Side-chain preferences of a minibinder against a clostridial PIN domain

A tyrosine on one helix of the target, a PIN domain-containing protein from Clostridia, lies at the heart of the site examined here. Nonpolar side chains and a glutamine lie beside it, and lysines stand around the edge. The binder is a helical miniprotein of 65 residues.

Target sequence: MPVRLNVCSMNKKPKVFLDACCWIAAAISPDGGSAKILKLAKAGYIQIVVTKEILIEAHRNIKEDKKNGKKALTRFYCELQTTKIITVDEPTNEEKDCWRSLVAEKDCHVLAGAYKANADFLVSLDKKHILTEKVKKEFPIPVMDTKEFLTEILSNF

Starting binder sequence: MLKELFKNPETFKKAFEIIVENGIFELFDKFLKERGYSLIDVFLSGRDLAAEKLGDFFVYYYKKQ

Predicted complex (target, then binder):
Amino acid sequence: MPVRLNVCSMNKKPKVFLDACCWIAAAISPDGGSAKILKLAKAGYIQIVVTKEILIEAHRNIKEDKKNGKKALTRFYCELQTTKIITVDEPTNEEKDCWRSLVAEKDCHVLAGAYKANADFLVSLDKKHILTEKVKKEFPIPVMDTKEFLTEILSNF
Amino acid sequence: MLKELFKNPETFKKAFEIIVENGIFELFDKFLKERGYSLIDVFLSGRDLAAEKLGDFFVYYYKKQ
Repeated sequence: MPVRLNVCSMNKKPKVFLDACCWIAAAISPDGGSAKILKLAKAGYIQIVVTKEILIEAHRNIKEDKKNGKKALTRFYCELQTTKIITVDEPTNEEKDCWRSLVAEKDCHVLAGAYKANADFLVSLDKKHILTEKVKKEFPIPVMDTKEFLTEILSNF
Repeated sequence: MLKELFKNPETFKKAFEIIVENGIFELFDKFLKERGYSLIDVFLSGRDLAAEKLGDFFVYYYKKQ
């Protein structure tokens, strides 16, 4: 069983590291799963933790989205204003290199960031690079998609 | 000043929508960078700083019209 009992028994709110794809999805789809996670943070049930590299990656991808970019960009920055977010220091190259065996070099910042933040959950929508069986098995922090996370956290309230 | 107006969340959102919808977002980003600010950092620091910088930008932009 995953860390379900730890979440259920906790007196303090879980720390959740959101991958850039989740920030992008929340900006594009205000009624989607990623947006619901941000609503939980606004309501005080979870604590969002991030690195600036995650937010920079999200900004870049939202800005390049030809269909949704303007509305999504507005939502993204308004979320930064309204959601309780804790930023952690960027992982060093050495800290990122620890995860080269699990993910490609370009994705190491995600795992290293979550680890440095002491996150209770790493949430992503990247099935190809982050939500792999290898990462889920070997990364010390529970890794799941937005649906799995919402199922996990809401069943423990 | 515009700073005080933009401390209101509804007014702030509408003002930022104007920047994005009128295609002057990159000018706002450049305006901040030239003054030693990061757009992401400004928006993460809370409404007061974001309202101040948004107000400063609108004054700057309209003076150049």

All structures and effects on binding are computed, so they are plausible estimates and not measurements.

In the starting complex, that tyrosine, target Y77, is met by binder F16 from helix 2, F25 from helix 3, and L39, I40 and F43 from helix 4. Binder E26 and D41 form salt bridges with target K63 and K52, respectively, while target Q81 makes hydrogen bonds with binder F43, G46 and R47. Each step mutates the baseline, meaning the best design so far, and is judged against it.

1. F6L is predicted to be neutral. Neither the phenylalanine nor the smaller leucine keeps up a contact with the target from this position in binder helix 1. Binder F12 loses its packing against target Q81, at no evident cost. Position 6 appears to tolerate either hydrophobic side chain, and the baseline is unchanged.

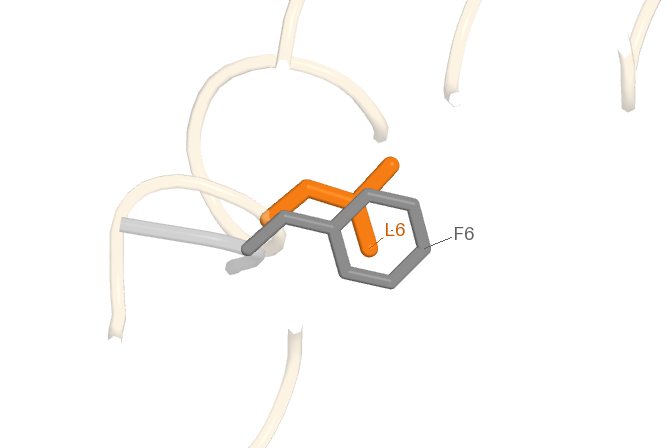
F6L, with no target residue near enough to draw; in the close-ups, the old side chain is gray, the new one orange and target residues blue. Each close-up shows one of several predicted models, with close polar atoms joined by dashes; the text follows the consensus of the predictions, so the two can differ.

2. P9E is expected to enhance affinity. The proline in binder helix 2 has no lasting contact with the target, whereas the glutamate just grazes target T82. So light a touch hardly explains the gain, although glutamate also restores a backbone NH and adds a flexible polar group, which may suit this part of the helix. E9 enters the baseline.

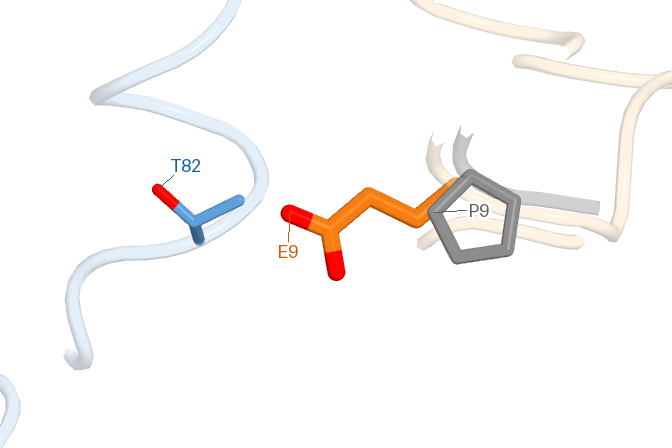
P9E beside target T82.

3. I40V is predicted to be strongly deleterious. The isoleucine, in binder helix 4, rests against target L55, I56 and Y77, and with valine the binder can no longer be placed on the target with confidence. Valine is shorter by only one carbon, which suggests that this hydrophobic patch needs a side chain of sufficient reach. The baseline keeps I40.

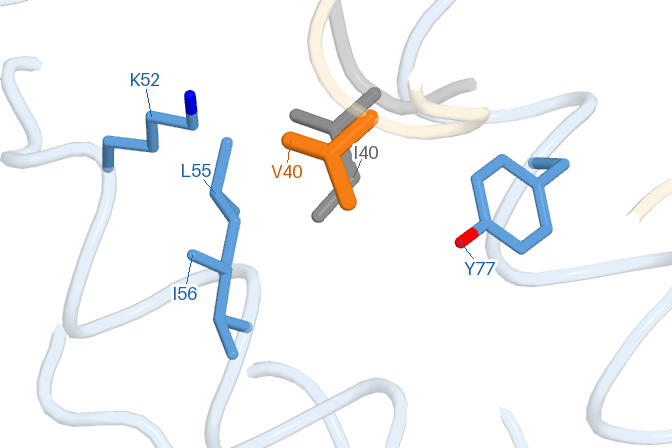
I40V among target K52, L55, I56 and Y77.

4. F16L is predicted to be harmless, though it brings no advantage. Leucine lies against target T74 and Y77 from binder helix 2, just as phenylalanine does, while elsewhere binder D41 stops packing against target K52. Nonpolar coverage seems to matter more at position 16 than an aromatic ring. The baseline retains F16.

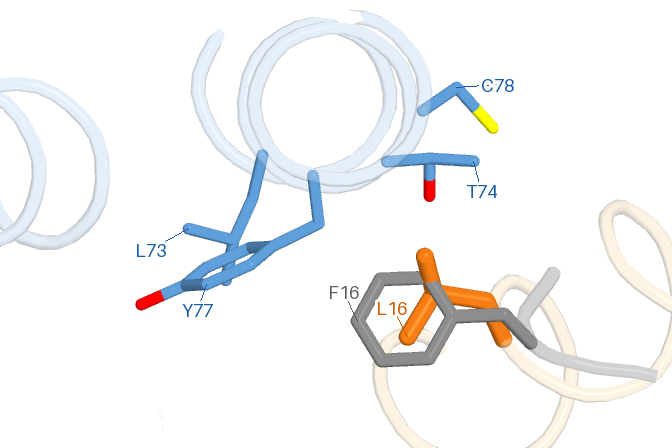
F16L with target L73, T74, Y77 and C78.

5. With F43K, the design ranks far worse. The phenylalanine in binder helix 4 covers target Y77, L80 and Q81 and makes a backbone hydrogen bond to Q81, whereas the lysine variant has no dependable binding mode. Lysine could offer the same backbone bond, so the likelier problem is that a flexible, charged chain replaces a broad ring on a largely nonpolar surface. The mutation is discarded.

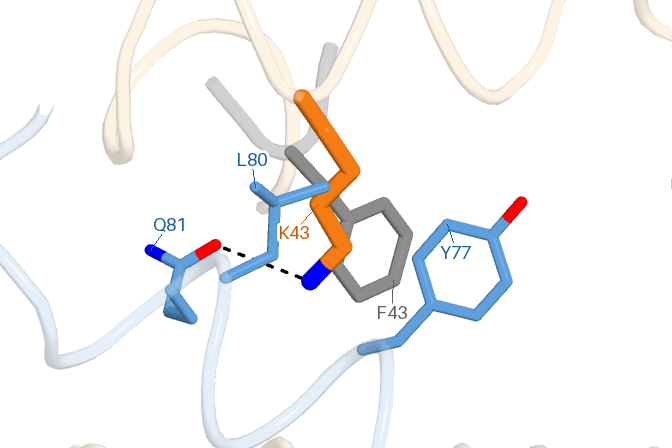
F43K facing target Y77, L80 and Q81.

6. E26W is expected to reduce affinity. The glutamate in binder helix 3 pairs with target K63, and tryptophan gives up that salt bridge without finding a stable contact of its own. Binder R47 gains a backbone hydrogen bond to target Q81, but binder V20 loses its packing on target L73, as does binder D41 on target K52. A negative charge appears more useful than bulk at this edge of the site, and E26 stays.

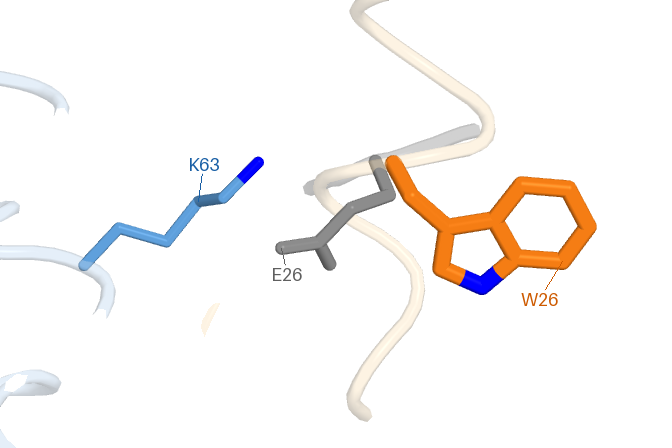
E26W opposite target K63.

7. E21P is predicted to be very harmful. In the baseline, this glutamate of binder helix 2 leans on target K70 and makes a backbone hydrogen bond with it. The proline variant yields no reliable complex. Proline lacks an amide hydrogen and restricts the backbone, so it may distort the helix where it meets the lysine, although loss of the acidic side chain could also contribute. It is not adopted.

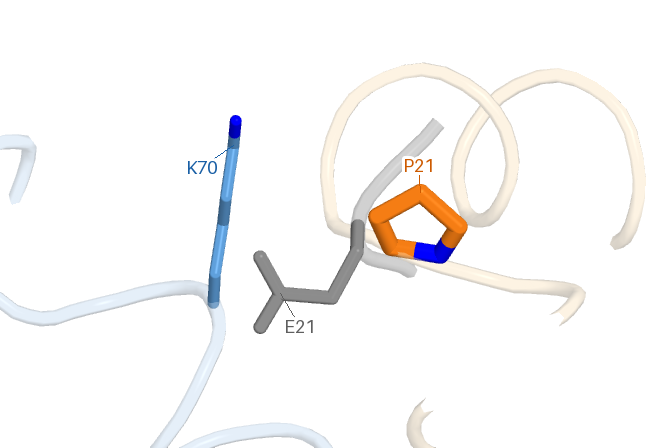
E21P next to target K70.

8. D41L gives what is expected to be a weaker binder. The aspartate in binder helix 4 both packs against target K52 and forms a salt bridge with it, while leucine preserves only the packing. Because the contact survives and the charge pairing does not, the carboxylate is probably the valuable feature. D41 remains in the baseline.

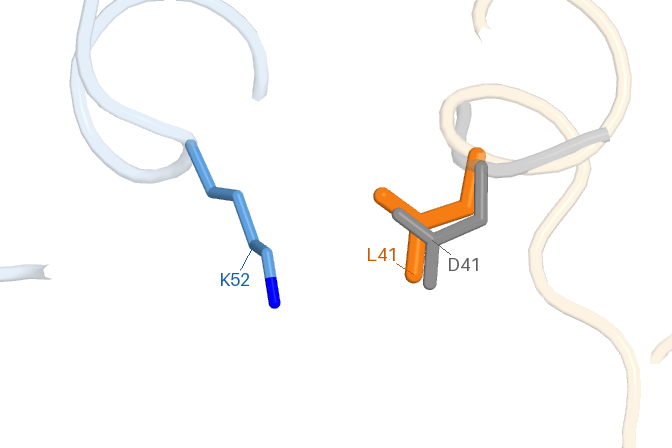
D41L alongside target K52.

9. F12T ranks much worse than the baseline. The phenylalanine in binder helix 2 lies against target Q81, and threonine leaves the position of the whole binder uncertain. That contact alone is a poor explanation, since it disappears without penalty in step 1. The ring may also support the binder's own fold, a role that a small, β-branched residue would fill badly. F12 is kept.

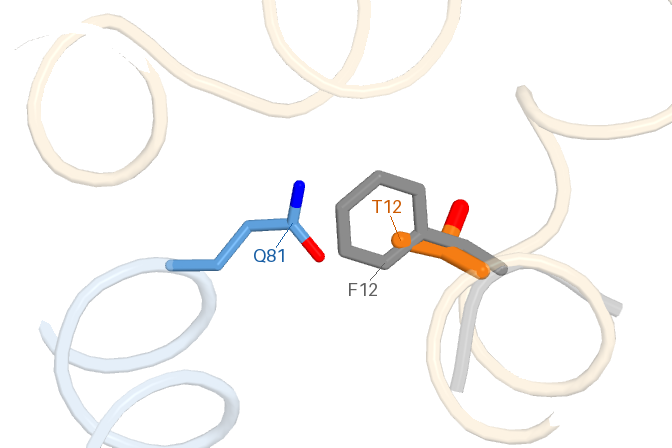
F12T near target Q81.

10. I18S is predicted to be highly beneficial. Neither isoleucine nor serine at this position in binder helix 2 has a persistent contact with the target. Elsewhere, binder L44 gains packing against target I85 and binder V20 loses it against target L73. These shifts do not account for so large an effect, though a small polar residue might let the binder's helices settle differently. S18 is carried forward.

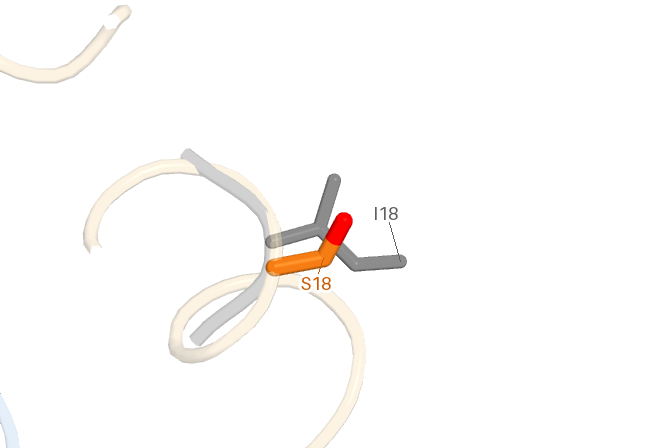
I18S, with no target residue close enough to be shown.

11. L39I+I40F is expected to be a stronger binder than the baseline. Both mutations lie in binder helix 4, where position 39 stays against target Y77. F40 keeps the contacts of isoleucine with target L55, I56 and Y77 and extends to H59, F76 and L80. Binder V20 regains target L73, while binder F43 gives up target L80 and binder L44 gives up target L55. The ring plausibly fills the hydrophobic patch more completely, which agrees with the large penalty for valine in step 3, but neither mutation is tested alone. Both join the baseline.

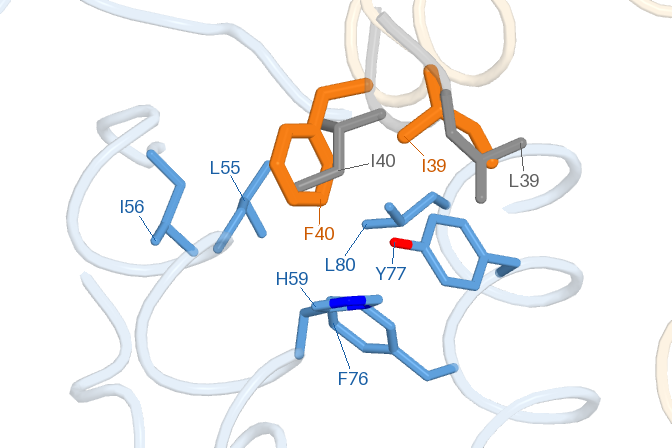
L39I+I40F with target L55, I56, H59, F76, Y77 and L80.

12. K13Y is predicted to be deleterious. The lysine in binder helix 2 rests on target C78, and tyrosine keeps this contact while also reaching target T74. The contacts therefore do not explain the decline; perhaps a flexible, charged chain suits this spot better than a rigid ring. Touching more of the target does not guarantee a better design, and K13 is retained.

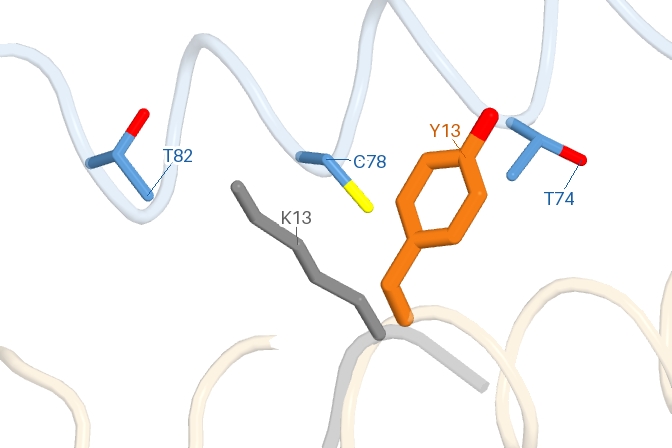
K13Y with target T74, C78 and T82.

13. F25V ranks worse. From binder helix 3, phenylalanine spans target H59, L73 and Y77, but valine only brushes H59 and L73 and no longer reaches the tyrosine. Binder E26 picks up packing against target K63, which evidently does not compensate. The shorter side chain probably leaves this flank of target Y77 underfilled, so the baseline keeps F25.

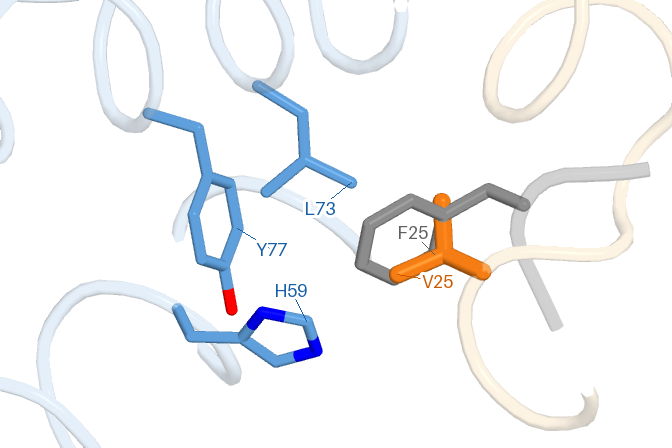
F25V facing target H59, L73 and Y77.

14. V20N+F40N is expected to reduce affinity sharply. V20, in binder helix 2, contacts target K70 and L73, and F40, in helix 4, occupies the patch formed by target L55, I56, H59, F76, Y77 and L80. With both asparagines present, no trustworthy arrangement of the complex emerges. Polar amides are costly to bury against nonpolar groups, and the sensitivity of position 40 makes it a natural suspect, but the two effects cannot be separated. Neither mutation is kept.

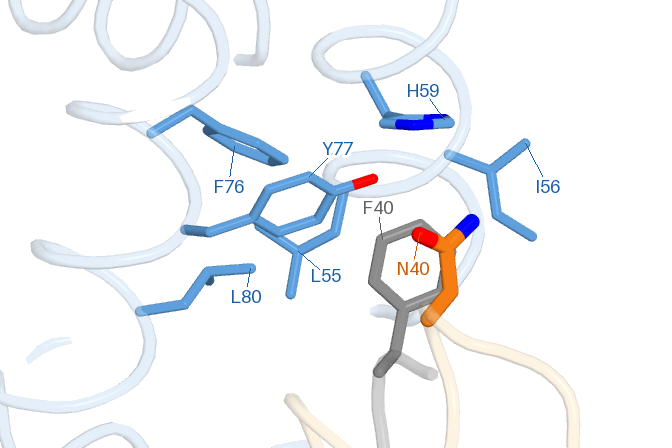
F40N, one mutation of the pair, amid target L55, I56, H59, F76, Y77 and L80.

15. F12W is predicted to be severely harmful. Tryptophan preserves the contact with target Q81 and adds target C78, yet binder F40 loses its contact with target F76. The larger ring may push helix 2 out of place and so unsettle helix 4. Together with the result for threonine in step 9, this suggests that position 12 requires a close match in size and shape. The baseline is unchanged.

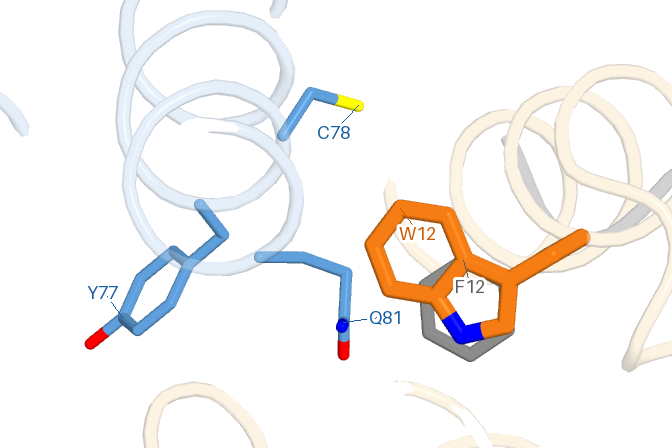
F12W with target Y77, C78 and Q81.

16. E26D+S38D is predicted to be helpful. In binder helix 3, the shorter aspartate maintains the salt bridge to target K63. In the loop before helix 4, S38 has no regular partner on the target, whereas D38 forms a salt bridge with target K52, which binder D41 also engages. The added charge pair is an attractive explanation, although the shorter side chain at position 26 may contribute as well. Both mutations are carried forward.

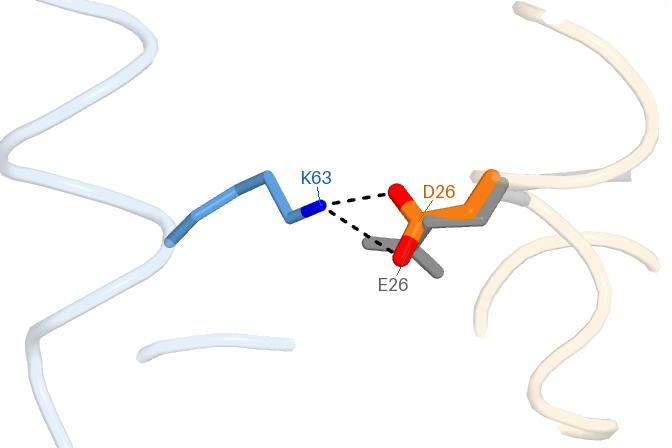
E26D, one mutation of the pair, opposite target K63.

The best design overall is P9E+I18S+E26D+S38D+L39I+I40F. It ranks far better than the starting binder, and its interface is predicted with confidence.

Final binder sequence: MLKELFKNEETFKKAFESIVENGIFDLFDKFLKERGYDIFDVFLSGRDLAAEKLGDFFVYYYKKQ

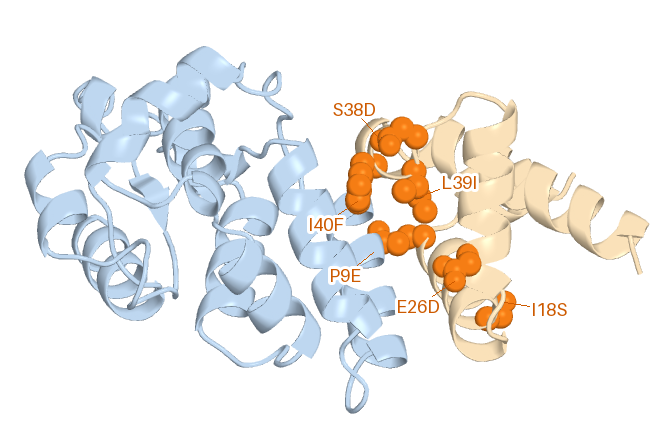
The final complex, with the target in pale blue, the binder in pale orange and side chains that differ from the start as orange spheres.

Above all, the predictions favor ample nonpolar coverage of target Y77 and its surroundings. Binder position 40 does best with phenylalanine, tested alongside I39, reaching target L55, I56, F76, Y77 and L80. Binder F25 and F43 cover the tyrosine as well, and position 16 accepts either phenylalanine or leucine. Binder V20 and L44 extend the packing to target L73 and to target L80 and I85, respectively. Target Q81 is held by hydrogen bonds from binder F43, G46 and R47, and by packing from binder F12, which is preferred to both threonine and tryptophan.

At the rim, the predictions favor acidic side chains, at binder position 26 for target K63 and at positions 38 and 41 for target K52. They also favor binder E9 and S18, for reasons the contacts leave unclear. They argue against shortening the hydrophobic side chains at binder positions 25 and 40, placing polar or charged groups in the nonpolar center, trading salt bridges for hydrophobic bulk, adding ring bulk at positions 12 and 13, and introducing proline at position 21, where the binder's backbone meets target K70.